# An antibody Fv against a polymerase beta nucleotidyltransferase domain-containing protein

Our target is a polymerase beta nucleotidyltransferase domain-containing protein: MNIDFSGTVSVFQKYHIKKASLFGSYARGEATVDSDVDVLIDPPERMTLFDLAGMKLDLEKILCKSVDVVTYNGLSPLLKKYILADQKVLYEKR

We start from this Fv, its heavy (H:) and light (L:) chains each numbered sequentially: VH: QVQLVQSGAEVRKPGASVKVSCKASGDYFRYSLISWVRQAPGQGLEWMGSIYVPNDDTAYAQKFQGRVTITADESTSTAYMELSSLRSEDTAIYYCARLDFNRVALDSWGKGTLVTVSS VL: DIQMTQSPSTLSASIGDRVTITCRASEGIDIFVAWYQQKPGKAPKLLIYKASKLGSGAPSRFSGSGSGTDFTLTISSLQPDDFATYYCQQNYIWPITFGGGTKLEIK

The predicted pose of the binder on its target:
Amino acid sequence: MNIDFSGTVSVFQKYHIKKASLFGSYARGEATVDSDVDVLIDPPERMTLFDLAGMKLDLEKILCKSVDVVTYNGLSPLLKKYILADQKVLYEKR
Amino acid sequence: QVQLVQSGAEVRKPGASVKVSCKASGDYFRYSLISWVRQAPGQGLEWMGSIYVPNDDTAYAQKFQGRVTITADESTSTAYMELSSLRSEDTAIYYCARLDFNRVALDSWGKGTLVTVSS
Amino acid sequence: DIQMTQSPSTLSASIGDRVTITCRASEGIDIFVAWYQQKPGKAPKLLIYKASKLGSGAPSRFSGSGSGTDFTLTISSLQPDDFATYYCQQNYIWPITFGGGTKLEIK
Repeated sequence: MNIDFSGTVSVFQKYHIKKASLFGSYARGEATVDSDVDVLIDPPERMTLFDLAGMKLDLEKILCKSVDVVTYNGLSPLLKKYILADQKVLYEKR
Repeated sequence: QVQLVQSGAEVRKPGASVKVSCKASGDYFRYSLISWVRQAPGQGLEWMGSIYVPNDDTAYAQKFQGRVTITADESTSTAYMELSSLRSEDTAIYYCARLDFNRVALDSWGKGTLVTVSS
Repeated sequence: DIQMTQSPSTLSASIGDRVTITCRASEGIDIFVAWYQQKPGKAPKLLIYKASKLGSGAPSRFSGSGSGTDFTLTISSLQPDDFATYYCQQNYIWPITFGGGTKLEIK
């Protein structure tokens, strides 16, 4: 699916995200109209669960899609190497 | 939604090989992690192996190492499982299933292929 | 390899009952457990993923819980359509492994 992700940069900046990437169906070019947008983040040191929920909602507003947010520590070891190999970077601080 | 279409039932004699196919619908095959799971009559589910299609990276259960080969053909969107040196204990339904990276689970399953090994 | 010990192997219950099936991992697997429902002659169907999240098309009477090594699948009010065999599976490390299954028989 062809979605414009450029609007997500301001959200990642708001929450002080160090790096954000697509993974899953959108990163692989397999997304359908029903696909969730899967976002992998490297969060700041003190990001709360409340902050994660807020960021998810902000991303959903911009993308008009359901968004699933995962941290690097939240990846299954089974899949980690495949996800990291396929990720598409949306934002990186610097 | 991904649909997985498997090849039809097979009958083989002990010592032979069988190759089961699993065709994925649409363009989604190229980046798939396809797993093969079998189920003998009246028994539970047993993982045999998986292939990550983009780089042909495979993982096999130790029990089947040396007898099973899992491959993929991107041009036909088809994965294959070949089991050699068949024994009567290999009589089972063989499923292909796609592992979804977000859910971390086998969320799409083929209908299964019955392989019967008999003299 | 991580062994998944599932209990009970067979369970008989009446329509309307609350049913609980358990699964224990031999090592910590965080939340990376899936539950599958399989009806006779059919392929397995994903029911629960990441220990507690409801799969697409799964009825809301199904729920999952647990983390680490101990996991449960609960049916809050058993329906006739729930006659099936249920399998847990870890998706934490290779090789992926299944529990032995629980056959749910409805009286």

Every structure and outcome that follows is a computed prediction, and none has been checked by experiment.

## The heavy-chain loops and their light-chain neighbours

Our first step is H:Tyr52→Phe + H:Asp57→Glu + H:Phe101→Val + L:Trp94→His, and it ranks worse than the start. Originally, H:Tyr52 and H:Asp57 lie against the target's Tyr82, the former hydrogen bonding to Asp86 and the latter forming a salt bridge with Lys81. H:Phe101 covers the target's Leu79, Tyr82 and Ile83, while L:Trp94 meets Leu78. The mutant cannot be placed reliably, so we can only suspect that losing a hydroxyl and hydrophobic surface is costly. The start remains our parent sequence, the best design so far, on which the next step builds.

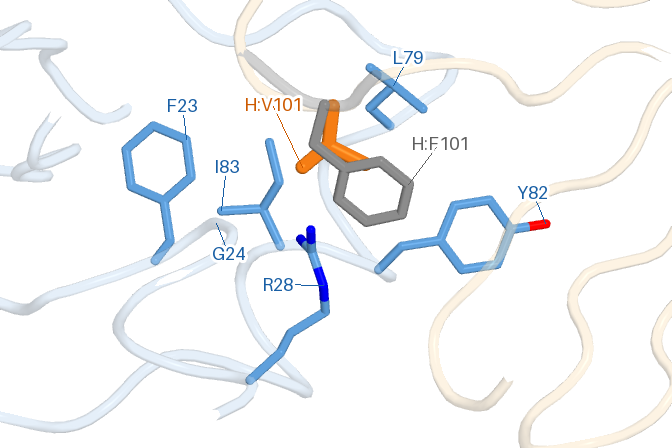
H:Phe101→Val, with the old side chain gray, the new one orange and target residues, including Leu79, Tyr82 and Ile83, blue. The close-ups each come from a single predicted structure, whose polar contacts are dashed; only those that persist from model to model count as bonds in the text.

In step two we make H:Val104→His, and predicted affinity is lower. The valine rests against the target's Leu79, an aliphatic pairing. A larger, more polar ring may suit that spot poorly, though there is no dependable structure to confirm it. We keep valine.

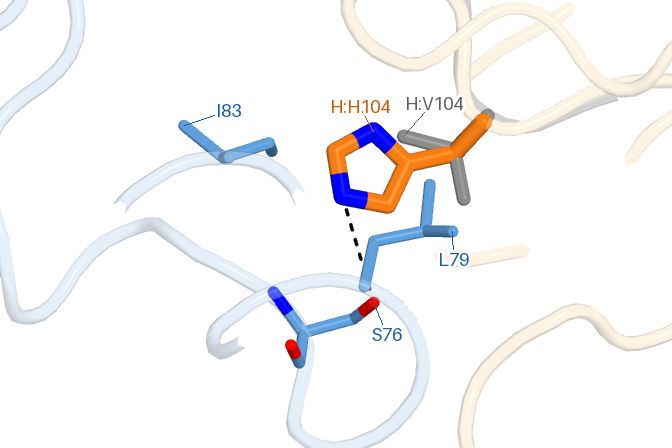
H:Val104→His beside the target's Ser76, Leu79 and Ile83.

Step three, H:Arg98→Gln + H:Leu99→Ala + H:Val104→Leu + L:Phe32→Tyr, is strongly disfavored by the calculation. In the parent sequence, H:Arg98 forms a salt bridge with the target's Glu30 while sitting near the like charge of Arg28. H:Leu99 and H:Val104 touch the target's Leu79, and L:Phe32 touches its Leu75 and Ser76. Removing the charge and shortening a leucine could both hurt, but the mutant's binding geometry is uncertain and we cannot divide the blame. We discard the set.

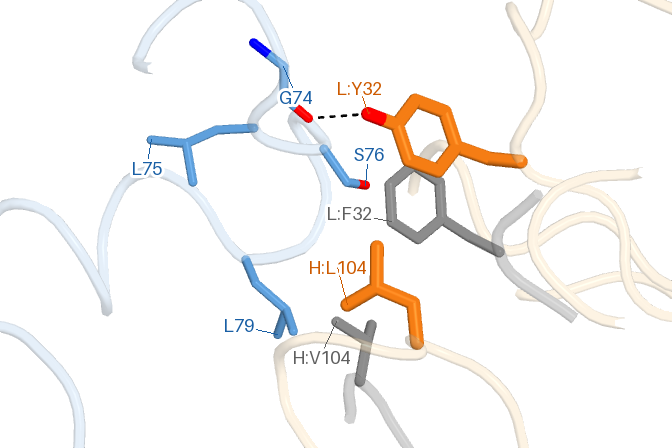
L:Phe32→Tyr + H:Val104→Leu, with the target's Gly74, Leu75, Ser76 and Leu79.

## CDR-H1 and the target's Glu30

Step four is H:Tyr28→Ser, which ranks about the same. The tyrosine ring leans on Glu30 in a target loop, whereas serine hardly reaches it. That packing appears to be worth little. With nothing gained, the parent sequence stands.

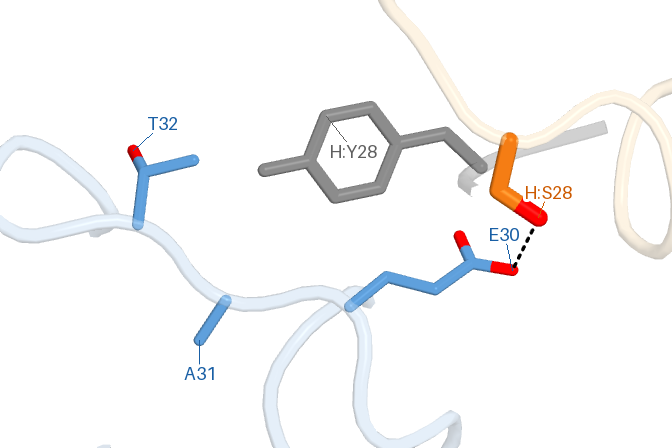
H:Tyr28→Ser near the target's Glu30, Ala31 and Thr32.

For step five, take H:Tyr28→Leu + H:Tyr31→Trp + L:Phe32→Met + L:Asn91→Leu. Predicted affinity is essentially unchanged. H:Leu28 makes no lasting contact, and H:Trp31 lies on the target's Glu30, where the tyrosine lay on Arg28. L:Met32 keeps the target's Ser76 but lets go of Leu75, and the backbone hydrogen bonds from L:Asn91 and L:Tyr92 to Ser76 disappear. Either these contacts are dispensable or gains and losses cancel. None of the mutations is kept.

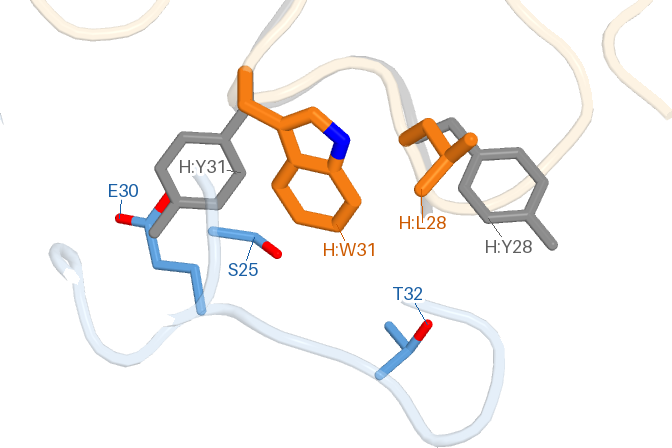
H:Tyr31→Trp + H:Tyr28→Leu near the target's Ser25, Glu30 and Thr32, with the old binder overlaid on the new pose.

Step six brings H:Tyr28→Val + H:Tyr31→His + H:Tyr52→Ile + L:Phe32→Arg, and by the model the result is far less likely to bind. The original rings touch the target's Glu30, Arg28, Tyr82 and the Leu75–Ser76 stretch, respectively. No trustworthy complex emerges for the mutant, so we are left with inference: isoleucine cannot hydrogen bond to the target's Asp86, and arginine brings a charge toward its greasy Leu75. We stay with the parent sequence.

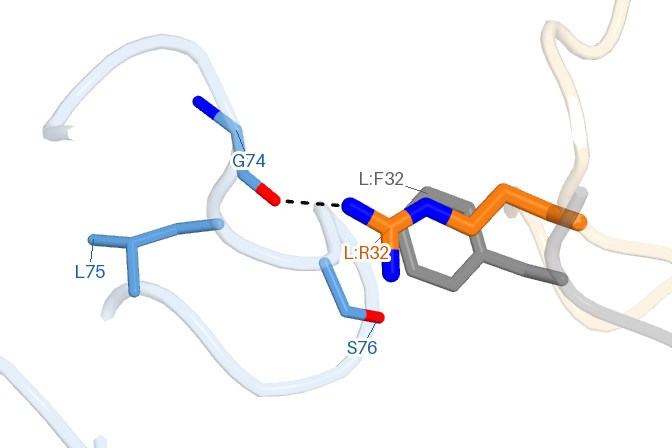
L:Phe32→Arg facing the target's Gly74, Leu75 and Ser76.

## Around the target's Asp86 and Glu30

Step seven, H:Pro54→Lys, ranks better. Proline, in CDR-H2, has no persistent contact with the target. Lysine reaches out to form a salt bridge with the target's helical Asp86, and H:Tyr31 now settles against that aspartate too. The likely benefit is a long, positive side chain meeting an available carboxylate, although replacing proline also frees the backbone. H:Lys54 enters the parent sequence.

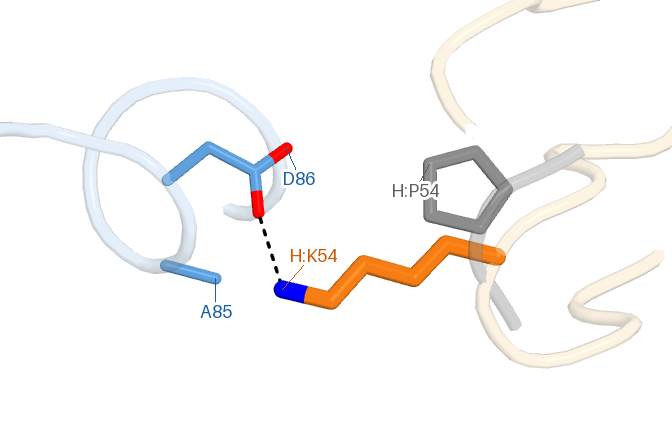
H:Pro54→Lys with the target's Ala85 and Asp86.

On this background, step eight repeats H:Tyr28→Ser, and it is predicted to be harmless, with no real gain. Here tyrosine lies along the target's Gly29 and Glu30 and hydrogen bonds to the Gly29 backbone. Serine instead touches Glu30 and hydrogen bonds to it. One hydroxyl seems to serve about as well as the other, and we retain tyrosine.

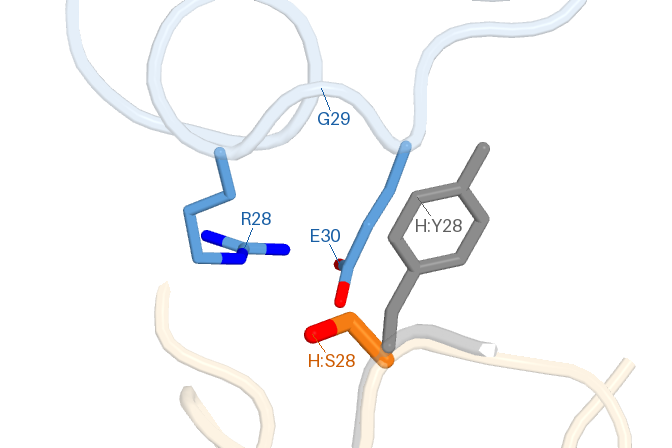
H:Tyr28→Ser beside the target's Arg28, Gly29 and Glu30.

## The target's Leu75–Leu78 loop and adjoining helix

With L:Ile96→Val, step nine, the ranking barely moves. Both side chains, in CDR-L3, contact the target's Leu78. Valine is a carbon smaller but still branched and hydrophobic, which is apparently enough. Isoleucine stays.

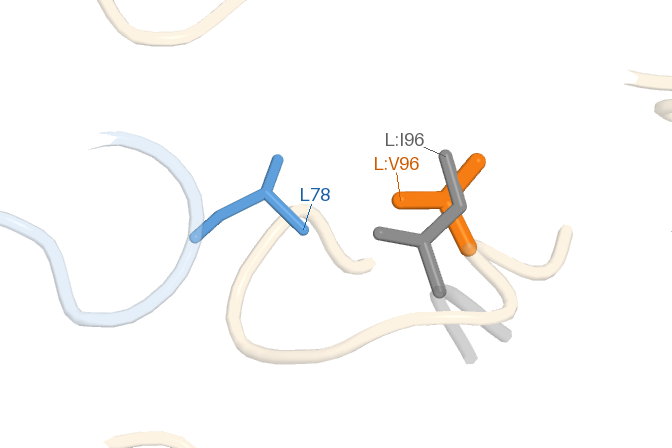
L:Ile96→Val against the target's Leu78.

Step ten combines H:Tyr52→Phe + H:Phe101→Trp + L:Phe32→Ser + L:Asn91→Gln and is predicted to be harmful. H:Phe52 still meets the target's Tyr82 but lacks the hydroxyl for Asp86. H:Trp101 covers the target's Leu79 and Tyr82 as phenylalanine does. L:Ser32 loses hold of the target loop, and L:Gln91 only grazes it, without the backbone bond to Ser76.

Notice that the changes spread. H:Tyr31 leaves the target's Asp86, and H:Asp57 and H:Asn102 lose their hydrogen bonds to its Tyr82 and Asp38. L:Trp94 gains one to the backbone of the target's Leu78, seemingly too little compensation. We drop the set without a single culprit.

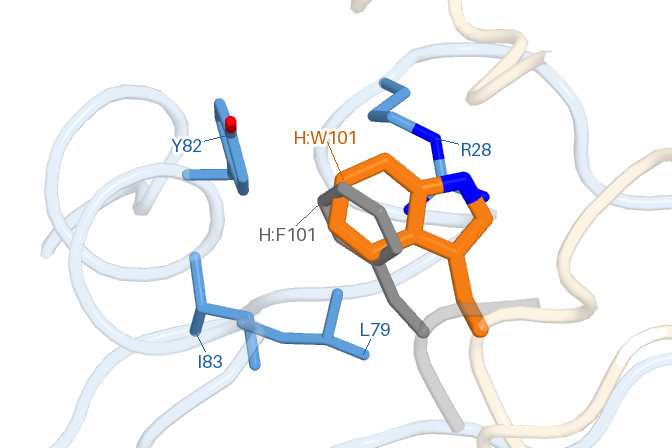
H:Phe101→Trp among the target's Arg28, Leu79, Tyr82 and Ile83.

Step eleven is L:Phe32→Trp, and the calculation favors it. Where phenylalanine touches the target's Leu75 and Ser76, tryptophan spans Ser76 and Pro77. H:Val104 also gains contact with that serine, and L:Trp94 hydrogen bonds to the backbone of the target's Leu78. There is a price: L:Asn91 and L:Tyr92 lose their backbone bonds to Ser76, and H:Asn102 loses its bond to the target's Asp38. Broad aromatic faces pair well with proline rings, so a better fit to the loop plausibly outweighs those losses. We carry L:Trp32 forward.

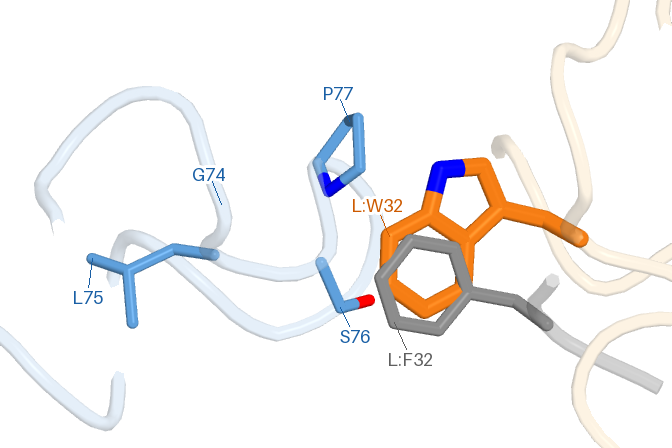
L:Phe32→Trp along the target's Gly74, Leu75, Ser76 and Pro77.

At step twelve, H:Tyr28→Asn + H:Tyr52→Asn + L:Tyr92→Ser + L:Ile93→Thr gives lower predicted affinity. H:Asn28 still touches the target's Glu30 but loses the hydrogen bond that tyrosine now makes to its backbone. H:Asn52 keeps the target's Tyr82 and loses Asp86. L:Ser92 preserves the backbone-to-backbone bond with the target's Leu78 but no longer covers Pro77, while L:Thr93, like isoleucine, merely brushes Leu78. Since H:Tyr28 has tolerated replacement, the losses at Asp86 and Pro77 are the likelier causes. The parent sequence is unchanged.

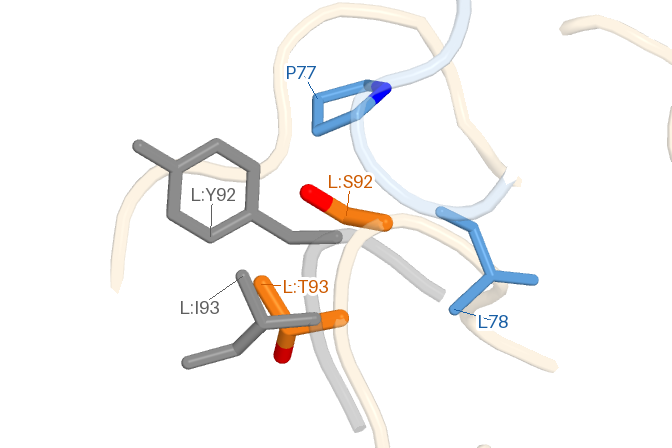
L:Tyr92→Ser + L:Ile93→Thr next to the target's Pro77 and Leu78.

## CDR-H3, CDR-H1 and their surroundings

Step thirteen, H:Asp107→Ala, comes out about level in the calculation. Neither residue at this CDR-H3 position engages the target steadily. Elsewhere, H:Asp57 loses its hydrogen bond to the target's Tyr82, suggesting that this bond is not decisive by itself. We leave the aspartate in place.

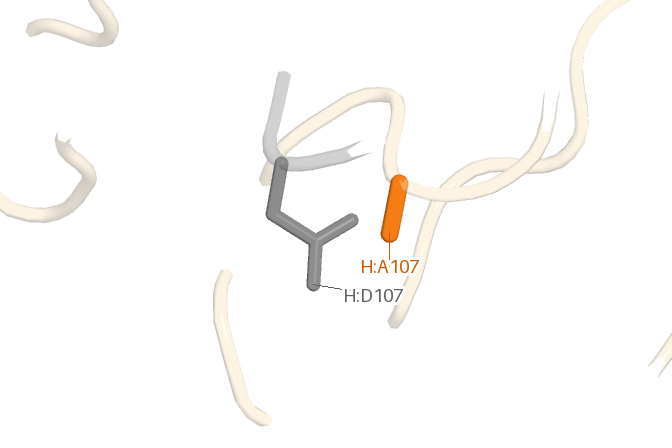
H:Asp107→Ala, with no target residue near enough to draw.

In step fourteen we try H:Leu33→Phe, and by the model binding is about as likely as before. Leucine contacts the target's Tyr82, and phenylalanine reaches Leu79 as well. The contacts do not tell us why the added packing earns nothing. Leucine remains.

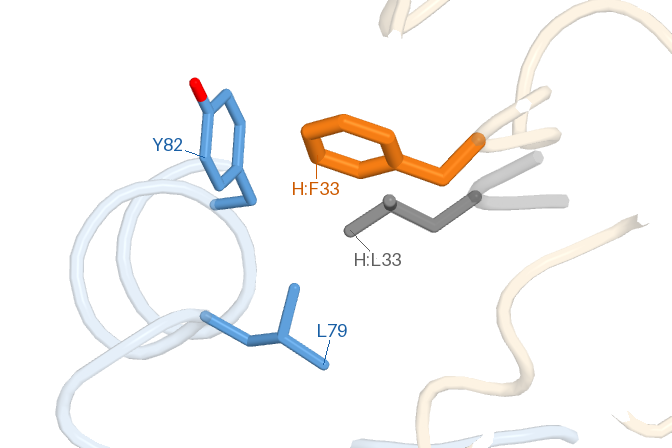
H:Leu33→Phe with the target's Leu79 and Tyr82.

Step fifteen is H:Tyr28→Ser + H:Asn102→Lys + L:Asp30→Ser + L:Gly55→Gln, and predicted affinity is higher. H:Asn102 only skims the target's Asp38, whereas H:Lys102 forms salt bridges with its Asp36, Asp38 and Asp68. H:Ser28 hydrogen bonds to the target's Glu30, replacing tyrosine's packing and its bond to that residue's backbone. Neither light-chain position has a stable target contact before or after. A positive charge entering an acidic cluster is the most natural explanation, especially as H:Tyr28→Ser alone was neutral earlier, but no variant isolates the lysine. All four mutations are kept.

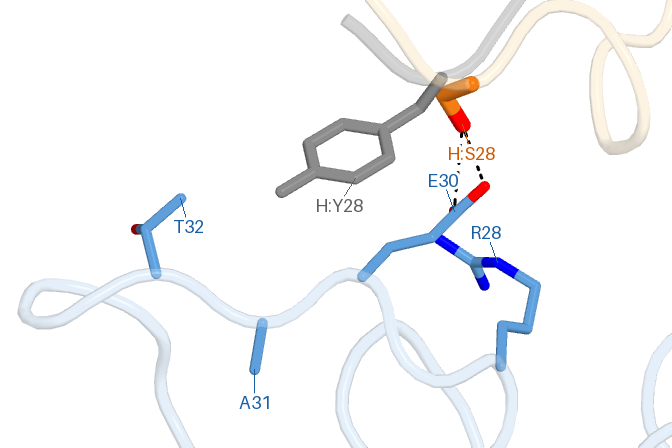
H:Tyr28→Ser with the target's Arg28, Glu30, Ala31 and Thr32.

## The whole interface

Our best design carries H:Tyr28→Ser + H:Pro54→Lys + H:Asn102→Lys + L:Asp30→Ser + L:Phe32→Trp + L:Gly55→Gln. It ranks far better than the start, and its interface is predicted with moderate confidence.

Here is its sequence: VH: QVQLVQSGAEVRKPGASVKVSCKASGDSFRYSLISWVRQAPGQGLEWMGSIYVKNDDTAYAQKFQGRVTITADESTSTAYMELSSLRSEDTAIYYCARLDFKRVALDSWGKGTLVTVSS VL: DIQMTQSPSTLSASIGDRVTITCRASEGISIWVAWYQQKPGKAPKLLIYKASKLQSGAPSRFSGSGSGTDFTLTISSLQPDDFATYYCQQNYIWPITFGGGTKLEIK

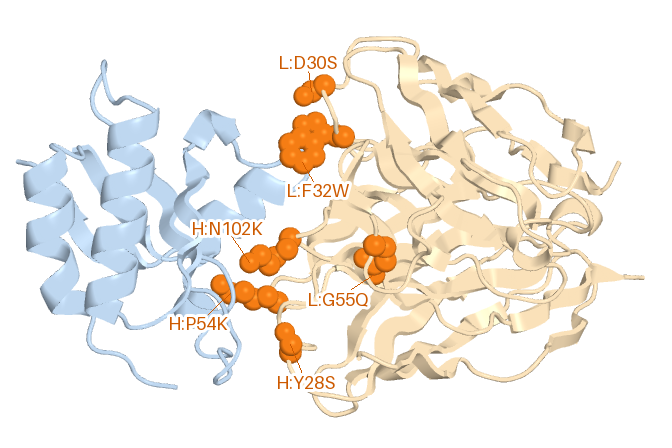
The final complex, with the target pale blue, the binder pale orange and side chains that differ from the start as orange spheres.

So what does this target want? The predictions favor a hydrophobic centre: H:Leu99, H:Phe101 and H:Val104 around the target's Leu79, with the phenylalanine extending to Tyr82 and Ile83, and L:Trp94 and L:Ile96 on Leu78. Over the target's Ser76 and Pro77 they prefer the broad ring of L:Trp32, with L:Tyr92 also covering the proline.

Around that centre, they favor complementary charge and hydrogen bonding. H:Lys54 and the hydroxyl of H:Tyr52 meet the target's Asp86, H:Asp57 meets its Lys81, and H:Lys102 meets its Asp36, Asp38 and Asp68. Of the retained mutations, only H:Lys54 and L:Trp32 show a predicted benefit when tested singly.

The calculations tolerate serine in place of H:Tyr28, phenylalanine for H:Leu33 and valine for L:Ile96. They disfavor histidine in place of H:Val104. They also disfavor every combination that replaces H:Tyr52 or H:Phe101, shrinks H:Leu99 or L:Tyr92, or neutralizes H:Arg98, although those mutations never come alone. On these predictions, we should preserve the hydrophobic centre and H:Tyr52, and offer lysines to the target's aspartates within reach.